Engineer: The target is an IclR family transcriptional regulator from Pseudodesulfovibrio sp. JC047: MAKLSSARRVLRVLSILKGNTIHGLSNGEIAKALDESPVNISRALDVLVDEGFSTKLDSGRYALGLQVAKIGYAHINELDMAERRINELRQRTMAGALN

The starting design is a 94-residue minibinder: SKLRQAVIAFIQAIIDYLETLIDIAAILMVIFGSLLDGVEKQLKEEGPNFTEDQLKIVKRRIRIYKYIIRELDERSKRLKKIAKNLKKLKKALS

This is the structural model for those sequences.
Amino acid sequence: MAKLSSARRVLRVLSILKGNTIHGLSNGEIAKALDESPVNISRALDVLVDEGFSTKLDSGRYALGLQVAKIGYAHINELDMAERRINELRQRTMAGALN
Amino acid sequence: SKLRQAVIAFIQAIIDYLETLIDIAAILMVIFGSLLDGVEKQLKEEGPNFTEDQLKIVKRRIRIYKYIIRELDERSKRLKKIAKNLKKLKKALS
């Protein structure tokens, strides 16, 4: 119960950062928007910053980090590897048939 | 024969794998599309007031999100063609 609620809070904080990437949001603004205590939001933000999903700006406000882009790059690589594996199978089959 | 059925099952497993990767790519394209829309709206509405450094950050984010969407789209389309051809091969062996 408490662990699931904390995990949901982290995801809700991540989601709200989507639309405000330059100026970011303060702990207080996030807490107000999500109807959460500043302490709970601070803890969620600490997790997100530690994992690179959020960046703490010089102003002390929080913006979306670049870790989300790594998920995209990882899947691009997975698609590429799948295509390469199938092309290798096709070439080996073609080489056998031509012998 | 048992050999033919084994080949058909192997081809089907490859088709299923490819379709899973394609489905995930579609979901990711929606997510990155939403991120791109958010950053582009911010640039349009607030861009005249951004510093040079802020503009660099926004433009870099736009480039990254567009790149990811383009690559997901192009690669998933190629896998769709491969899956289509595998379905034809499976039908021919059936």

How does it sit?

Analyst: Two binder helices lie along a helical stretch of the target, from V68 to I86, and reach its loop at K18 to H23. The binder's F32 and I68 cover the area around target A69 and G72, several leucines surround target H75, and binder R75 and R78 form salt bridges with target D80 and E83. All structures and effects here are computed, with variants compared by their predicted interfaces, and nothing is measured. The starting design is the reference until a variant outranks it.

Engineer: What does E71→A do, in the binder's second helix?

Analyst: It ranks about level with the reference. Alanine touches target I76 as glutamate does, so the charge seems dispensable. Binder L21 also picks up target L79, to no evident benefit.

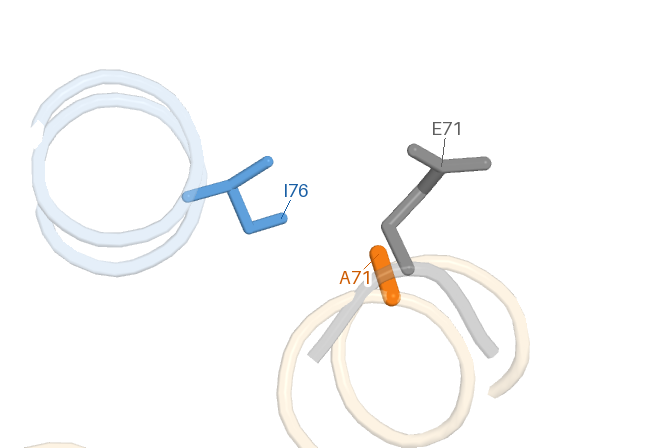
E71→A beside target I76, with the old side chain in gray, the new one in orange and target residues in blue. Throughout, dashed lines are the polar contacts of just the one model drawn; the text follows the consensus of the predictions, so the two can differ.

Engineer: And E71→S?

Analyst: The ranking holds steady. Serine also meets target I76, suggesting that a small polar group serves as well as a methyl here.

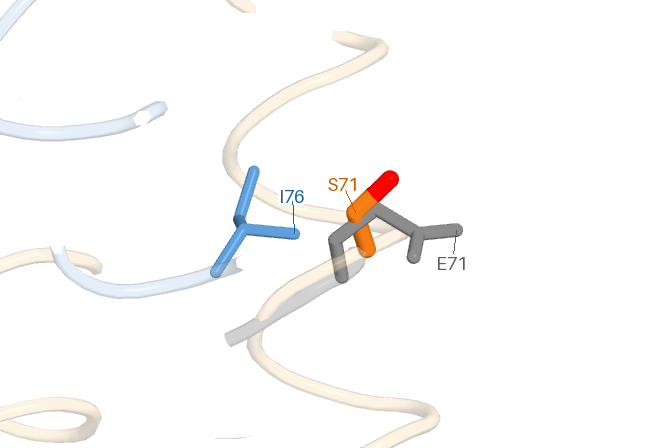
E71→S with target I76.

Engineer: What about I68→F, in the same helix?

Analyst: No real change in affinity is expected. The ring keeps target A69, Y73 and I76 but loses G72. Binder L28 and L35 gain target I71 and L64, while binder F32 loses target A69 and binder R61 loses its hold on target L64 and L66. These shifts may cancel out.

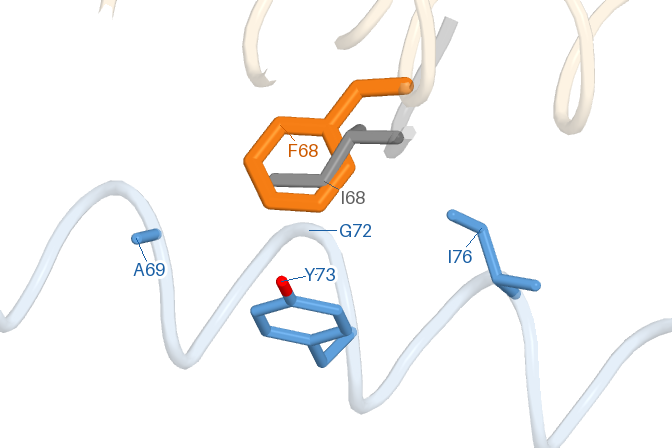
I68→F among target A69, G72, Y73 and I76.

Engineer: How does E71→W fare?

Analyst: It ranks much the same. Tryptophan still reaches only target I76, and new contacts from binder L35 and I82 to target L64 and E83 bring no clear gain. The position appears indifferent to size.

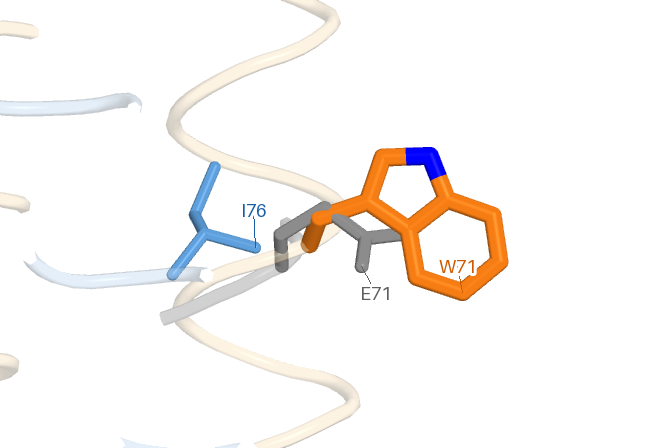
E71→W next to target I76.

Engineer: And A25→R, in the first helix?

Analyst: Predicted affinity is essentially unchanged. Alanine only grazes target H75 and L79. Arginine rests against that leucine, but its charge finds no partner.

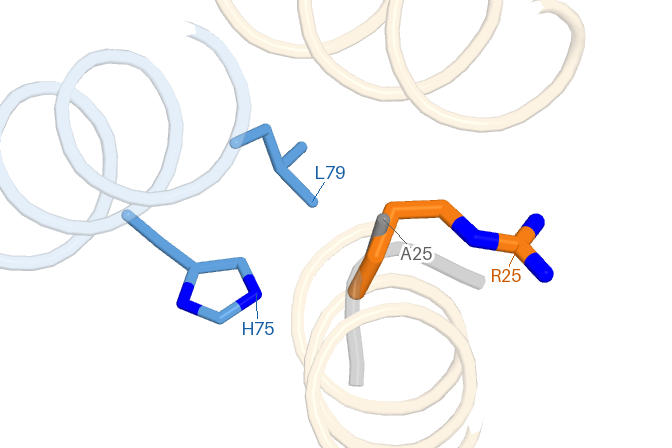
A25→R with target H75 and L79.

Engineer: What happens with I24→L and E46→K together, both in the first helix?

Analyst: The pair ties with the reference, which is still the starting design. Leucine keeps isoleucine's contact with target H75, while lysine gives up glutamate's hydrogen bond to target H23. Binder Q42 leaves target I22 and bonds to the backbone of target G19. The H23 bond looks expendable in this combination.

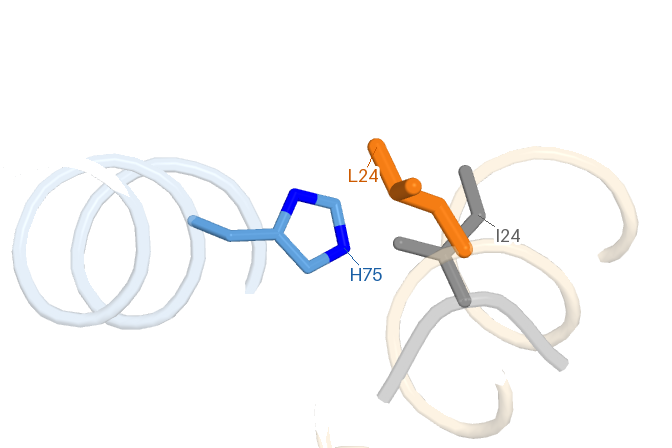
I24→L beside target H75.

Engineer: What about R61→E, in the second helix?

Analyst: This variant ranks better and becomes the reference. Arginine hydrogen-bonds to the backbone of target L64 and touches L66. Glutamate instead lies against target T21 and hydrogen-bonds to it, while binder Q42 slips off target I22. A carboxylate is a good acceptor for a threonine hydroxyl, which may explain the gain.

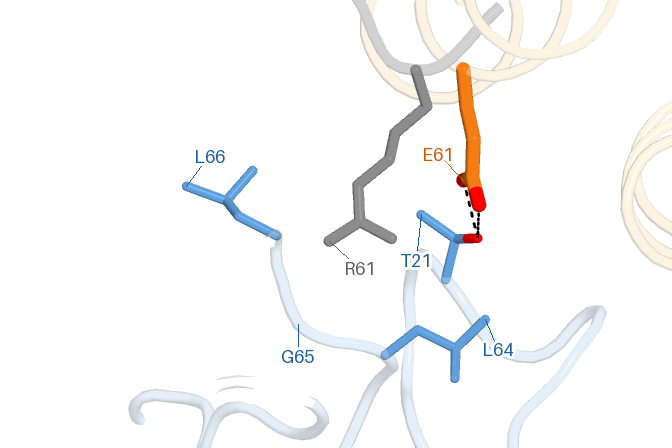
R61→E with target T21, L64, G65 and L66.

Engineer: On that reference, what does L21→S do in the first helix?

Analyst: It makes little difference to the ranking. Serine loses leucine's packing against target H75 and E78, but the backbone hydrogen bond to H75 survives. That packing apparently contributes little.

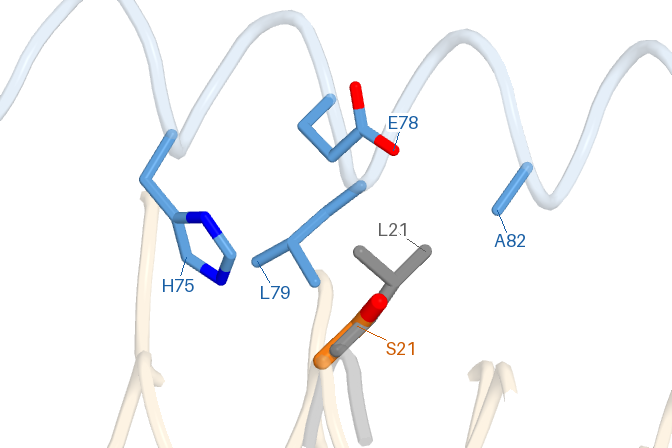
L21→S near target H75, E78, L79 and A82.

Engineer: And I24→L by itself?

Analyst: It ranks neither better nor worse. These similarly sized hydrophobic side chains both lean on target H75, so the branching pattern seems unimportant.

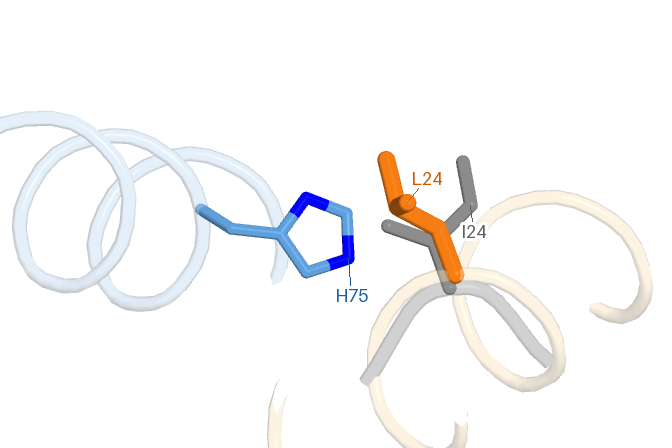
The single replacement I24→L with target H75.

Engineer: How does E71→A fare with E61 in place?

Analyst: Again the ranking is level. The contact with target I76 persists and binder L21 gains target L79, just as on the starting design.

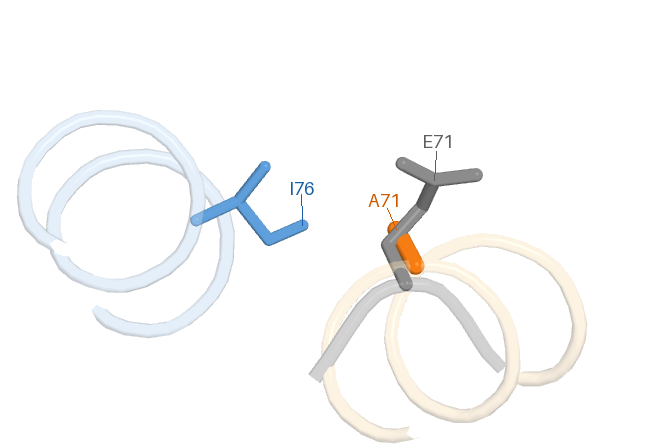
E71→A alongside target I76.

Engineer: What about I64→V, in the second helix?

Analyst: Affinity is expected to stay about the same. Valine is a carbon shorter but still reaches the ring of target Y73.

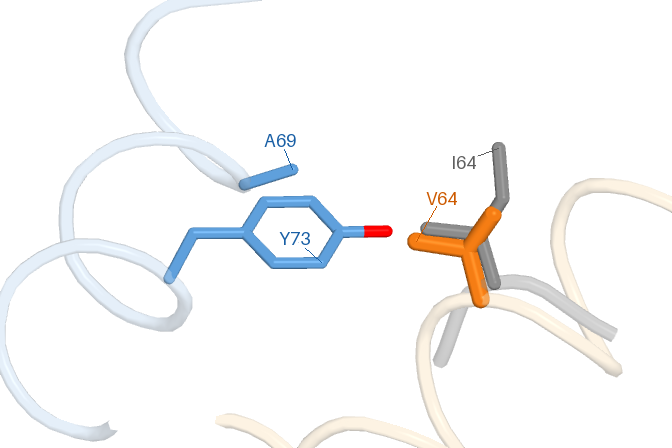
I64→V with target A69 and Y73.

Engineer: And the binder's L79→V, further along that helix?

Analyst: The variant ranks alongside the reference. Valine keeps contact with the target's own L79 and loses target E83. Binder I82 now touches E83, perhaps compensating.

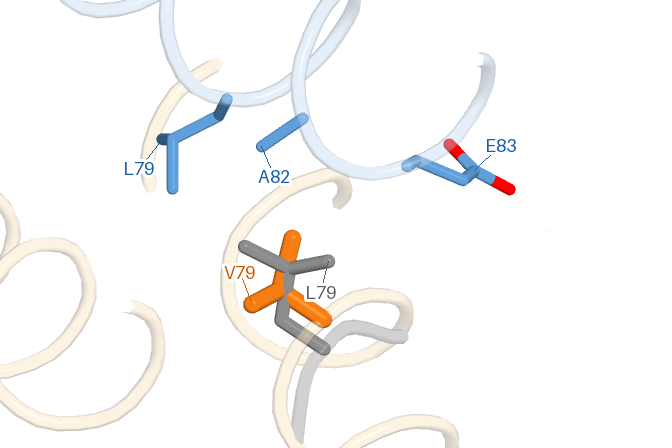
Binder L79→V facing target L79, A82 and E83.

Engineer: What does Q42→E do, in the first helix?

Analyst: It is expected to enhance affinity, and it joins E61 in the new reference. Glutamine only brushes the target loop from G19 to I22. Glutamate settles against G19, N20 and T21, and hydrogen-bonds to T21 and to the backbone of T21 and I22. A carboxylate can accept bonds from backbone NH groups and a hydroxyl together, which plausibly anchors the loop. Binder E61 meanwhile loses its packing against target T21.

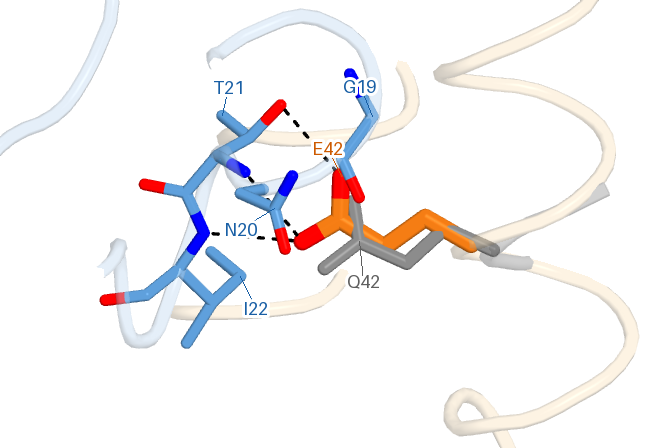
Q42→E at target G19, N20, T21 and I22.

Engineer: What about I14→L in the first helix with I64→T in the second?

Analyst: Together they leave the ranking about where it is. Leucine 14 loses steady contact with target I86, while threonine 64, shaped much like valine, stays against target Y73. Binder L18 and I82 still cover target I86, which may soften the loss.

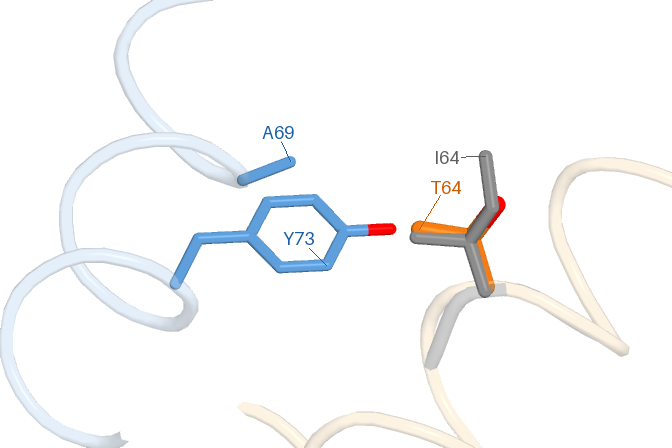
I64→T with target A69 and Y73.

Engineer: And F32→K, in the first helix?

Analyst: That ranks worse, so F32 stays. Phenylalanine covers target V68, A69 and G72, whereas lysine offers only a hydrogen bond to the V68 backbone. Binder F10 also loses target L89. The small alanine and glycine leave a shallow nonpolar surface that probably suits a ring far more than a charged chain.

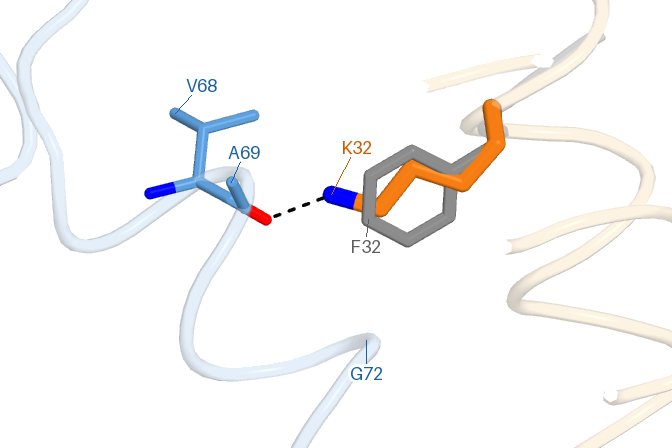
F32→K against target V68, A69 and G72.

Engineer: How does R75→K fare, in the second helix?

Analyst: Predicted affinity hardly moves. Lysine preserves the salt bridge with target D80 and the contacts with target I76 and L79. Either long, positive side chain seems to serve.

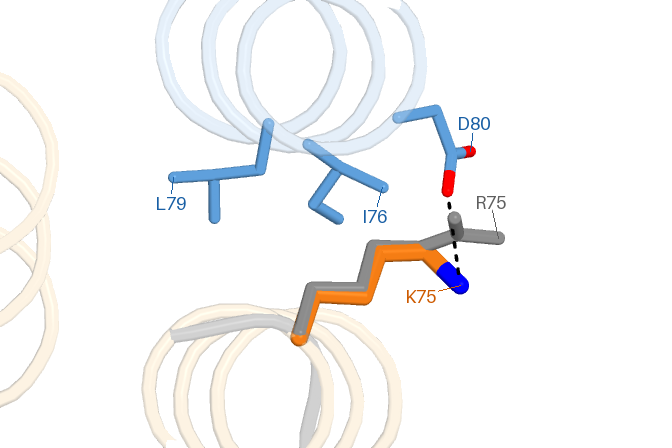
R75→K with target I76, L79 and D80.

Engineer: And V58→W, in that helix too?

Analyst: It is expected to reduce affinity and is not carried forward. Both residues touch target I22, but binder E42 shifts, losing target G19 while gaining contact with I22 and a bond to the H23 backbone. The bulky ring may disturb the fit around the loop, though the contacts alone don't settle the cause.

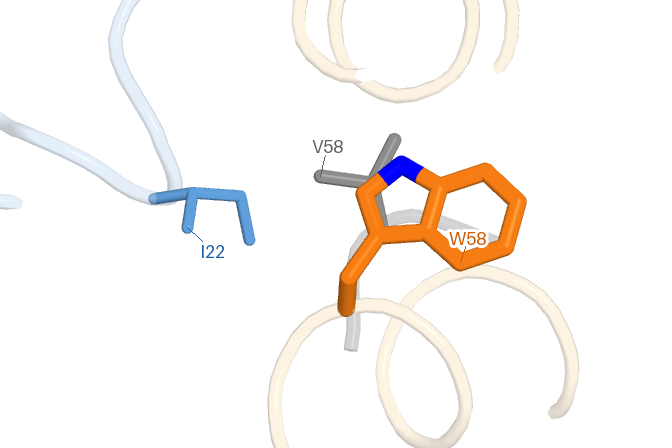
V58→W beside target I22.

Engineer: What about I24→T with G38→A, both in the first helix?

Analyst: The pair ranks better, and both replacements enter the reference. Threonine keeps the contact with target H75. Glycine 38 only skims target G19, whereas alanine sets its methyl against target K18, and alanine generally favors a helix more than glycine does. That could explain the gain, but neither replacement appears alone, so the credit can't be assigned.

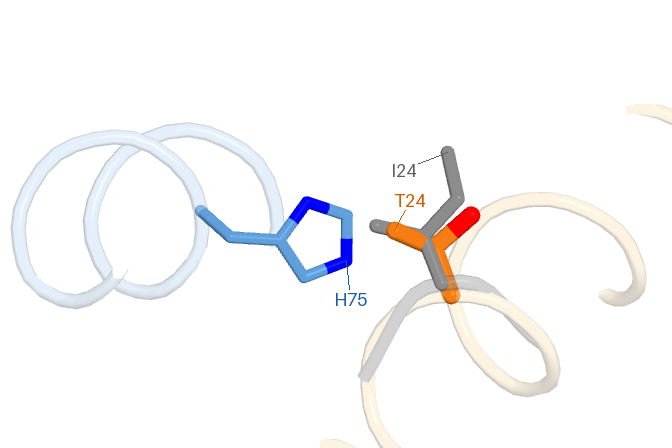
I24→T next to target H75.

Engineer: And the binder's L21→D with L79→Y, one in each helix?

Analyst: This combination ranks worse than the reference. Aspartate keeps the contacts with target H75 and E78 and adds target L79, but brings a negative charge close to E78. Tyrosine adds contact with target A82 and hydrogen bonds to the backbone of target L79 and E83. Target I86 loses binder I82 and gains binder Y17. Charge repulsion is a plausible cause, since serine is tolerated at position 21, but the tyrosine's bulk could also be responsible.

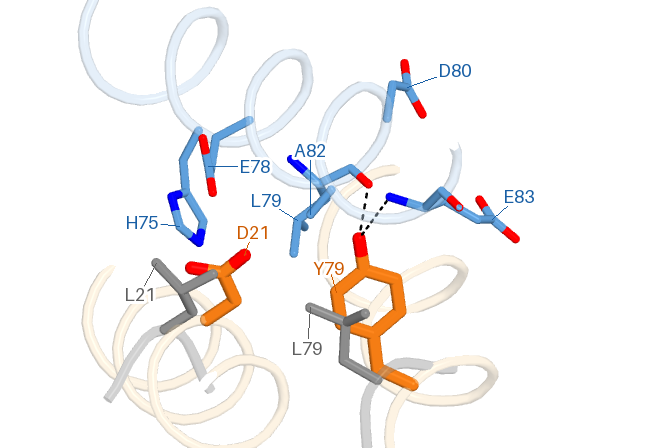
Binder L21→D and L79→Y with target H75, E78, L79, D80, A82 and E83.

Engineer: Which design comes out best overall?

Analyst: The one carrying R61→E, Q42→E, I24→T and G38→A, which ranks far better than the start and has a confidently predicted interface: SKLRQAVIAFIQAIIDYLETLIDTAAILMVIFGSLLDAVEKELKEEGPNFTEDQLKIVKREIRIYKYIIRELDERSKRLKKIAKNLKKLKKALS

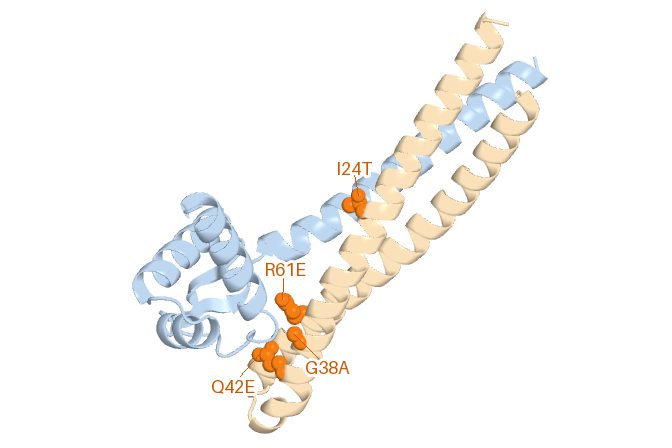
The whole final complex, with the target in pale blue, the binder in pale orange and side chains that differ from the start as orange spheres.

Engineer: So what does this target want from a binder?

Analyst: The predictions favor a hydrogen-bond acceptor at the target's loop, with binder E42 engaging T21 and the backbone nearby. They also favor glutamate over arginine at binder position 61, although E61 has no steady target contact in the final model. Alanine at 38, against target K18, is favored together with threonine at 24.

Along the target's helical stretch, they favor a nonpolar side chain such as binder F32 over target V68, A69 and G72. Isoleucine or phenylalanine serves at binder position 68, and arginine or lysine at 75, opposite target D80. Binder positions 64 and 71 accept varied side chains.

They disfavor lysine at binder position 32, tryptophan at 58 beside target I22, and aspartate at 21, near target E78, combined with tyrosine at 79.